# Mutating a minibinder against a bacterial polyketide cyclase

Target, a bacterial polyketide cyclase: MNTRELTKAVIDGIMAGKILETFDRYYADEVVMSENGVNPRVGKATNRTYEEQFVNNVQFHGATVGRVLVDGDHSAVEWTFDLTPRGGSRVTQRQVAVQTWKNGKIVREDFYHG

Starting minibinder: DAEQEALLDEVVDAIDRFRRAVAAGRLSGAERREAERLLSRLRRMEPEGRYMSISFKGAKRELEKLIRA

Structure prediction before any mutation:
Amino acid sequence: MNTRELTKAVIDGIMAGKILETFDRYYADEVVMSENGVNPRVGKATNRTYEEQFVNNVQFHGATVGRVLVDGDHSAVEWTFDLTPRGGSRVTQRQVAVQTWKNGKIVREDFYHG
Amino acid sequence: DAEQEALLDEVVDAIDRFRRAVAAGRLSGAERREAERLLSRLRRMEPEGRYMSISFKGAKRELEKLIRA
Repeated sequence: MNTRELTKAVIDGIMAGKILETFDRYYADEVVMSENGVNPRVGKATNRTYEEQFVNNVQFHGATVGRVLVDGDHSAVEWTFDLTPRGGSRVTQRQVAVQTWKNGKIVREDFYHG
Repeated sequence: DAEQEALLDEVVDAIDRFRRAVAAGRLSGAERREAERLLSRLRRMEPEGRYMSISFKGAKRELEKLIRA
């Protein structure tokens, strides 16, 4: 699969609410992930605990996708999420997720959000 | 971040108390001041990561609703 097809597969998995399954399938063992350009988290095991925290503590109501940009081995996806965090009110989370792909797996993902 | 997690835990517990108070009538003056203080702390702190960002947004929105109730 090319980068655009791989990015579409990740989007479809997330849209279906299959967050951990999508993470397990498309993310590399050496993946580095960061939020707003700080405190990178290294490795699939470490990053899986962050994904589990999200899944276990945030109710997912749905998502929409804006622009999807692909250039070479890089992708960027505009997301709007409809979520309720435990203990709080339902909110809209807007974010851009930027990926670097290698050998069919995400090796770096950076999230940008307010 | 242990500081952010502790604040979120305090806020979630406080929201439970404030929800009960509003259900019984209204926030007391002391409860209102506590709600305003927690809201101010959340607004000043930059949440670290997606979970904290979403949780801070949800907590701030809920506190605003309860203060206005």

Every structure and binding effect described here is a computed prediction, not a measurement.

## 1. Mutant K57I

Q: What does K57I, in the binder's third helix, do?

A: It ranks worse than the starting design, which remains the incumbent. Lys57 lies against the target's Val91 and hydrogen-bonds to its Gln93. Isoleucine keeps only the nonpolar contact, suggesting that lysine's polar tip matters. The binder's Arg50 also loses its salt bridge to target Glu35.

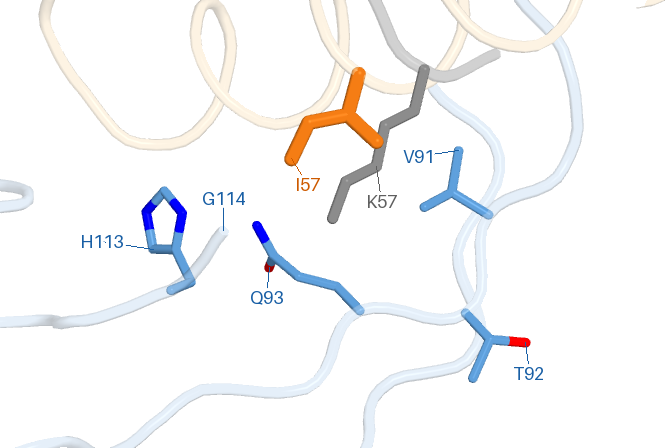
K57I near target Val91 and Gln93, with the old side chain gray, the new one orange and target residues blue. Dashes in these pictures mark polar contacts in a single prediction; the discussion ignores those that don't recur across predictions.

## 2. Mutant E62L

Q: How does E62L, farther along that helix, fare?

A: It ranks far worse. Glu62 hydrogen-bonds to Ser89 in a target loop through both backbone and side chain, and a leucine side chain cannot make such bonds. That may be the cause, but the mutant cannot be placed reliably on the target.

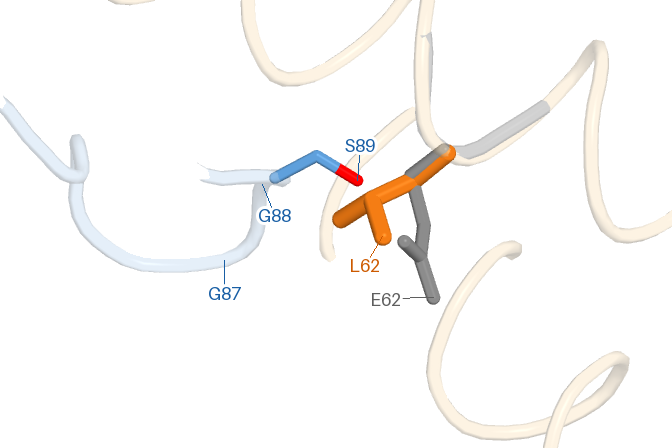
E62L laid onto the earlier design's pose, beside target Gly87, Gly88 and Ser89.

## 3. Mutant Y51L

Q: What about Y51L, near the start of the third helix?

A: It is predicted to bind better and becomes the incumbent. Tyr51 rests against the target's Gln53, Asn57 and Val58, while leucine keeps Gln53 and Asn57. The contacts alone do not explain the gain, though a smaller side chain may sit more easily against this target helix.

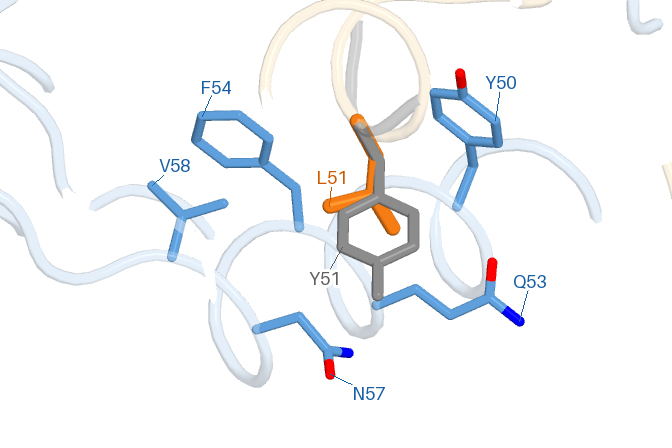
Y51L with target Gln53, Asn57 and Val58.

## 4. Mutant K57Y

Q: What happens when K57Y puts a ring in place of the lysine?

A: The predicted effect is strongly negative. Tyrosine still meets target Val91 and bonds to the backbone of Thr92, but touches Gln93 without lysine's hydrogen bond. The binder shifts, and its Ser53 loses a bond to target Gly114. The rigid ring probably cannot fit as the flexible lysine does.

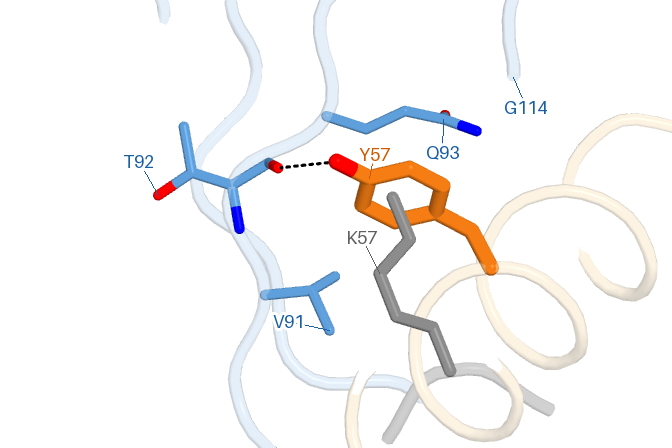
K57Y among target Val91, Thr92, Gln93 and Gly114.

## 5. Mutant S55Y

Q: And a ring in place of a third-helix serine, S55Y?

A: This mutation is expected to help and is carried forward. Ser55 only grazes the target's Pro85, whereas tyrosine lies against both that proline and target Asn57, plausibly filling space between a loop and a helix. The binder's Arg50 and Leu51 also gain contacts with target Tyr50.

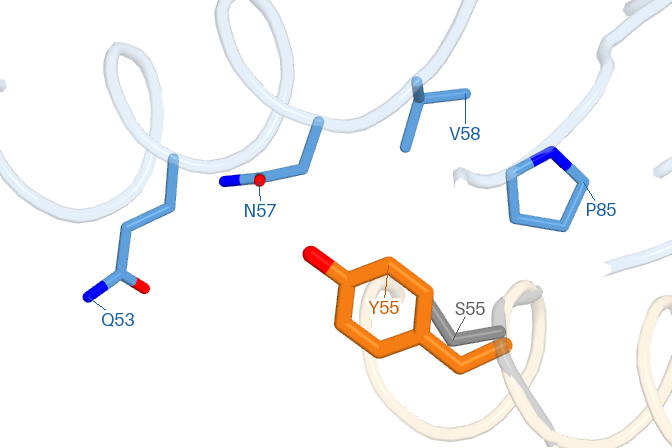
S55Y with target Asn57 and Pro85.

## 6. Mutant S53Y

Q: How does the same exchange two residues earlier, S53Y, turn out?

A: It is predicted to bind much more weakly. Ser53 hydrogen-bonds to the backbone of the target's last residue, Gly114. Tyrosine trades that bond for contact with target Glu35 and His113, and the binder moves. This spot appears to suit a small polar group.

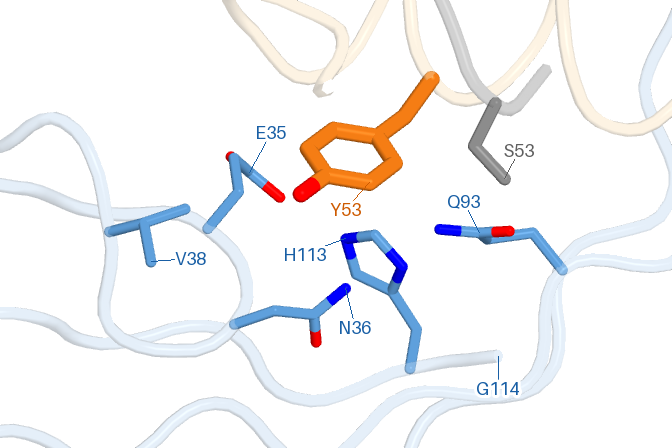
S53Y near target Glu35, His113 and Gly114.

## 7. Mutant L51Y, S53A, R61A

Q: What comes of combining L51Y, S53A and R61A in the third helix?

A: The mutant ranks worse. The alanines remove the bonds from Ser53 and Arg61 to the target backbone at Gly114 and Arg90, respectively. Tyr51 gains a hydrogen bond to target Glu51 but lacks leucine's backbone bond to target Tyr50. No single mutation can be blamed from this comparison.

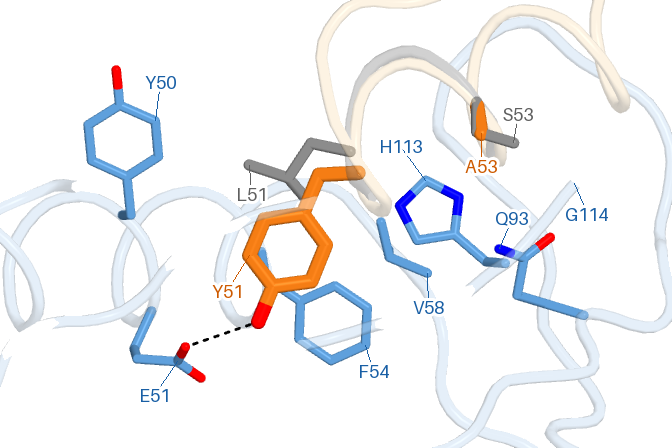
L51Y and S53A with target Tyr50, Glu51 and Gly114.

## 8. Mutant A2D, L8W, E48V

Q: What do A2D and L8W in the first helix do alongside E48V in a loop?

A: Together they rank better, and all three pass into the incumbent. Leu8 has no lasting target contact, but the larger tryptophan reaches the target's Asn57 and Arg86. Position 2 stays out of the interface, and Val48 merely brushes target Asn39. Trp8 offers a plausible explanation, but it is not tested alone.

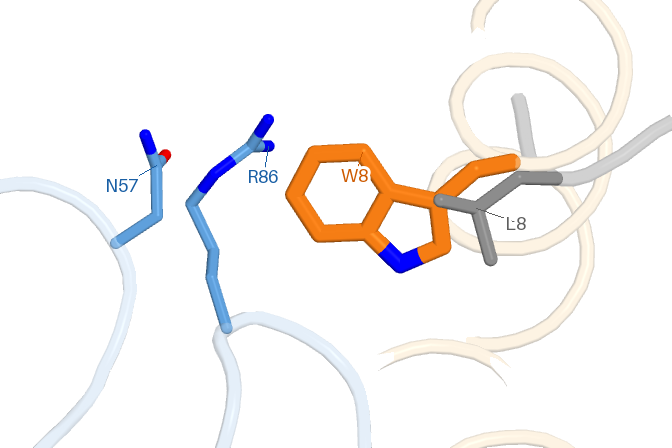
L8W with target Asn57 and Arg86.

## 9. Mutant D9S, L51P, Y55R

Q: Where does the combination of D9S, L51P and Y55R rank?

A: It ranks far worse than the incumbent. Pro51 loses most of leucine's contact with the target helix, including the backbone bond, which proline has no amide hydrogen to donate. Arg55 keeps target Pro85 but lets go of Asn57, and Ser9, in the first helix, drops a faint contact with target Arg86. Their separate effects are unknown.

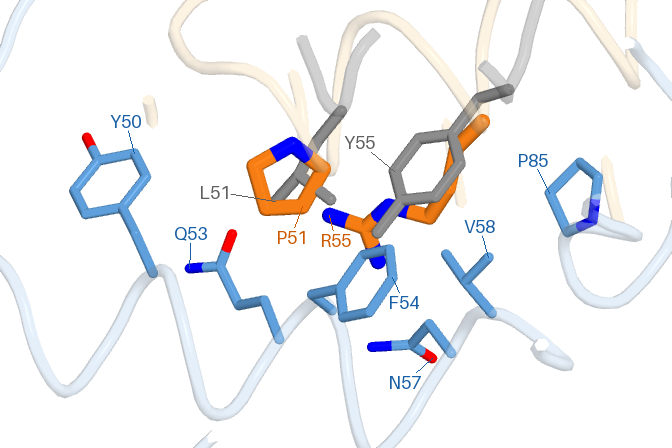
L51P and Y55R near target Tyr50, Asn57 and Pro85.

## 10. Mutant L51R

Q: What if L51R brings a charge to position 51?

A: Predicted binding is about the same, so leucine stays. Arginine preserves the contacts with target Tyr50, Gln53 and Phe54 and adds a hydrogen bond to Gln53. Its hydrocarbon stem probably stands in for leucine, with no evident net benefit from the extra bond.

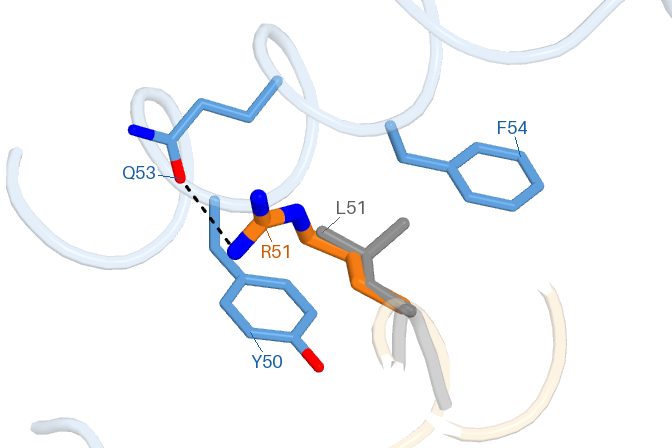
L51R with target Tyr50, Gln53 and Phe54.

## 11. Mutant E62N

Q: How does E62N, from an acid to a shorter amide, compare?

A: It is expected to hurt. Asparagine still touches target Gly88, but bonds to the backbone of Gly87 and gives up glutamate's bonds to Ser89. Taken with E62L, this suggests that polarity alone is not enough, and that glutamate's reach or charge matters.

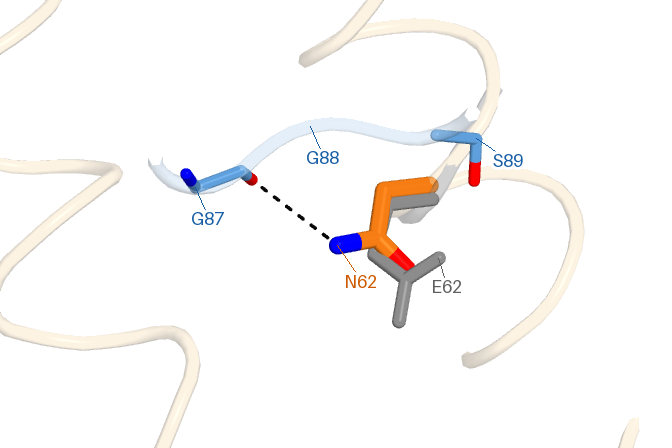
E62N beside target Gly87, Gly88 and Ser89.

## 12. Mutant R19K

Q: What is the effect of R19K in the first helix?

A: The ranking is essentially unchanged, and the incumbent keeps arginine. Arg19 only skims the target's Gly87 and Gly88, and lysine skims Gly87. Swapping one positive side chain for another at this edge seems to disturb little.

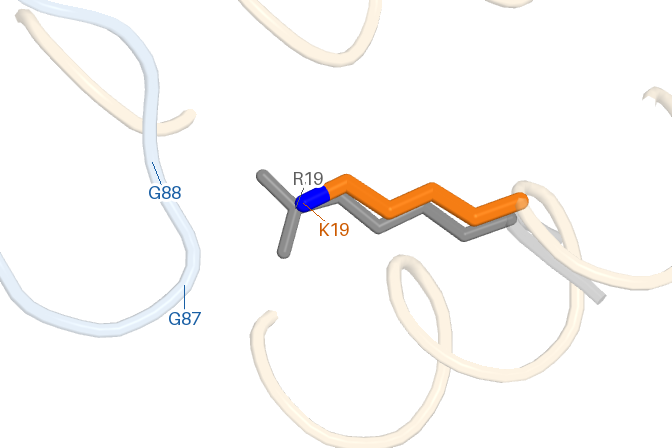
R19K near target Gly87 and Gly88.

## 13. Mutant G49R, R50M, E62N

Q: What follows from G49R in the loop, with R50M and E62N in the third helix?

A: The mutant is predicted to bind far worse. No dependable bound arrangement emerges, so only the old contacts are known. Gly49 hardly meets the target, but Arg50 forms salt bridges with its Glu35 and Glu51 and lies against its Tyr50, Phe111 and His113. Neutral methionine cannot pair with those acids, though E62N already ranks worse alone and G49R may contribute.

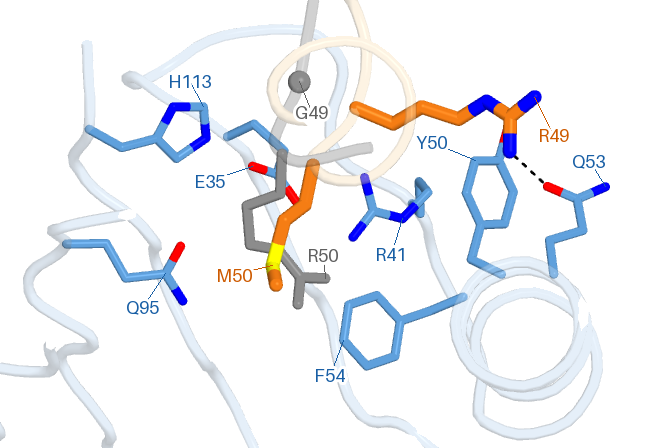
R50M and G49R with target Glu35, Arg41, Tyr50 and His113.

## 14. Mutant W8I, K57S, R61D

Q: How does the binder respond to W8I, K57S and R61D?

A: The predicted effect is large and negative. Ile8 loses tryptophan's contacts with target Asn57 and Arg86, Ser57 loses lysine's bonds to target Thr92 and Gln93, and Asp61 loses arginine's bond to target Arg90. The binder also changes position. All three replacements may simply be too short, but their effects cannot be separated.

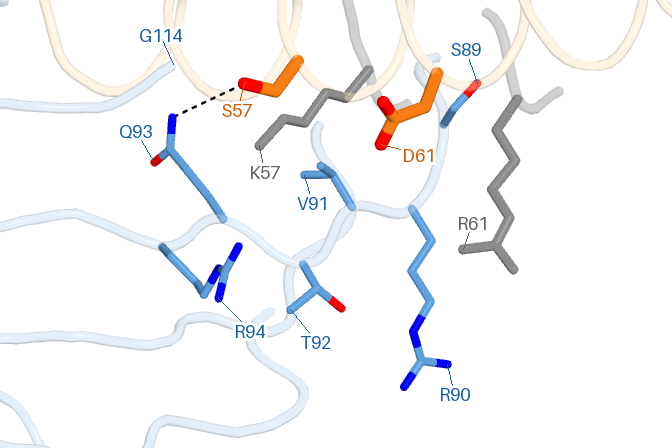
K57S and R61D near target Arg90, Val91, Thr92 and Gln93.

## 15. Mutant L51V

Q: What does removing one carbon with L51V do?

A: It is predicted to weaken binding. Valine keeps the backbone bond to target Tyr50 and touches the same target residues as leucine, so the contacts leave the result unexplained. It may pack less snugly, or its branching near the backbone may suit the helix less well.

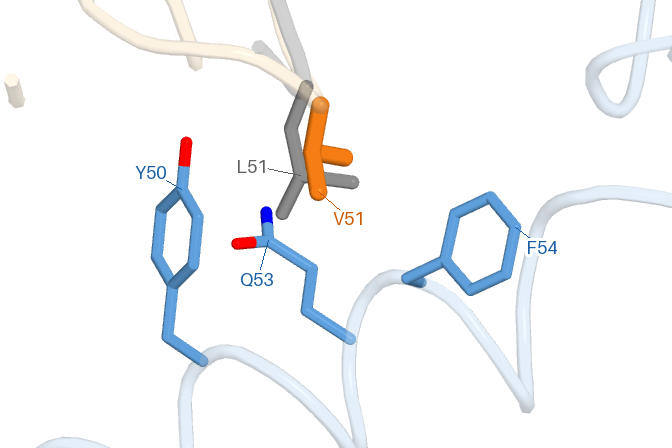
L51V beside target Tyr50, Gln53 and Phe54.

## 16. Mutant L51G

Q: And removing that side chain entirely, with L51G?

A: This ranks far worse. Of leucine's contacts, only a light touch on target Phe54 remains, and the binder's neighbouring Arg50 loses its salt bridge to target Glu35. Lost packing and a more flexible helix are both likely contributors.

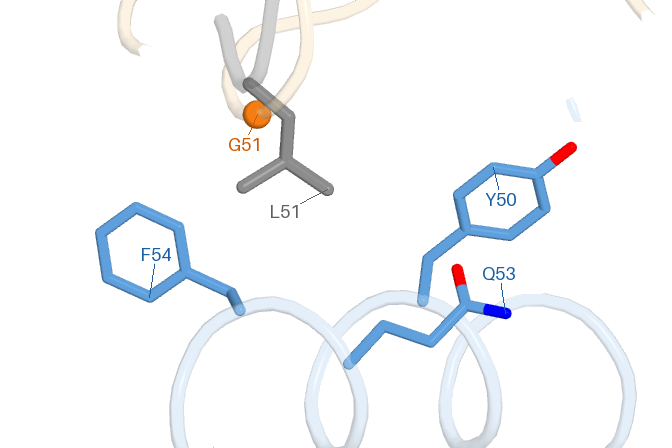
L51G near target Tyr50, Gln53 and Phe54.

## 17. Mutant G58S

Q: What happens when G58S adds a small side chain to the third helix?

A: Binding is predicted to be much weaker. Gly58 makes a backbone-to-backbone hydrogen bond with target Ser89. Serine still bonds to that backbone and touches target Pro85, but the binder's Trp8 loses target Arg86 and its Arg50 loses the Glu35 salt bridge. Glycine probably allows a close approach that even serine disturbs.

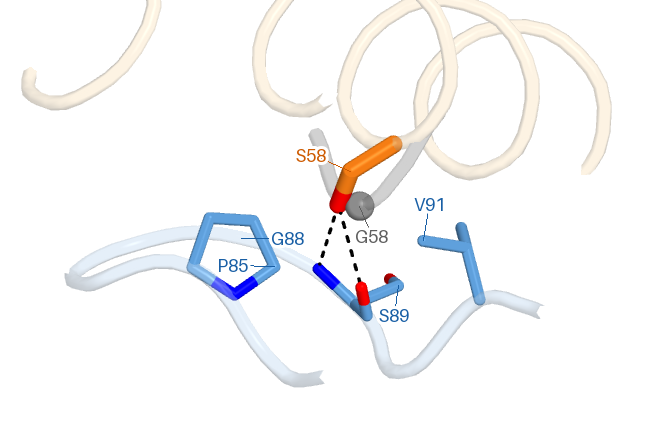
G58S with target Pro85, Ser89 and Val91.

## 18. Mutant L51M, K57T, G58L

Q: How do L51M, K57T and G58L fare together?

A: They are expected to hurt greatly. Leu58 meets target Pro85 and Val91 but loses the Ser89 bond, and Thr57 trades lysine's partners for target Gly114. Met51 reaches target Asn57 and Pro85 while leaving Tyr50. The binder sits differently, consistent with crowding at its position 58, though no mutation is isolated.

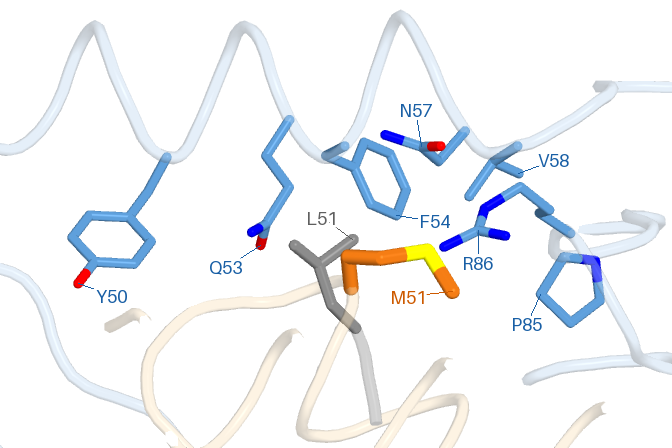
L51M among target Gln53, Phe54, Asn57 and Pro85.

## 19. Mutant L51Y

Q: What does L51Y do alone in the incumbent?

A: It ranks worse. Tyrosine adds a hydrogen bond to target Glu51, but binder positions 50 and 51 both lose backbone bonds to target Tyr50, and the binder's Ile54 parts from target Phe54. The ring seems to gain its bond at its neighbours' expense.

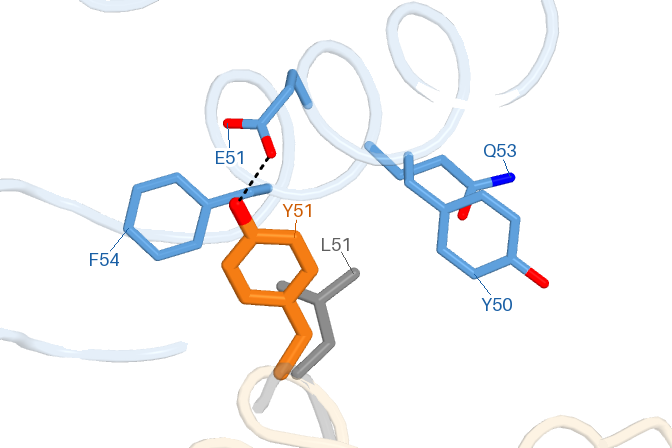
L51Y with target Tyr50, Glu51 and Phe54.

## The final design and what the target favors

The best design carries A2D, L8W, E48V, Y51L and S55Y. It ranks far better than the start, and its interface is predicted with confidence.

Final minibinder: DDEQEALWDEVVDAIDRFRRAVAAGRLSGAERREAERLLSRLRRMEPVGRLMSIYFKGAKRELEKLIRA

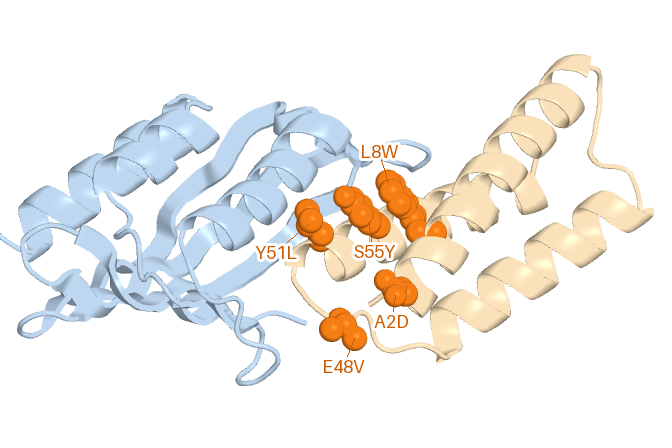
The final complex, with the target pale blue, the binder pale orange and side chains that differ from the start as orange spheres.

The predictions favor an interface carried by the binder's third helix. Its Arg50 pairs with target Glu35 and Glu51, and its small Ser53 bonds to target Gly114. Its long, charged Lys57, Arg61 and Glu62 make hydrogen bonds along the target stretch from Ser89 to Gln93, which its Gly58 approaches backbone to backbone.

For packing, they favor leucine or arginine at binder position 51 and tyrosine at 55. The binder's nonpolar Ile54, never varied, sits among target Phe54, Val58, Leu83 and Pro85. Its Trp8 extends the interface, although the predicted benefit belongs to a group of mutations.

On the binder, the predictions argue against a side chain at 58, a bulky ring at 53, tyrosine or anything as short as valine at 51, and replacements that give up the hydrogen bonds at 57 and 62.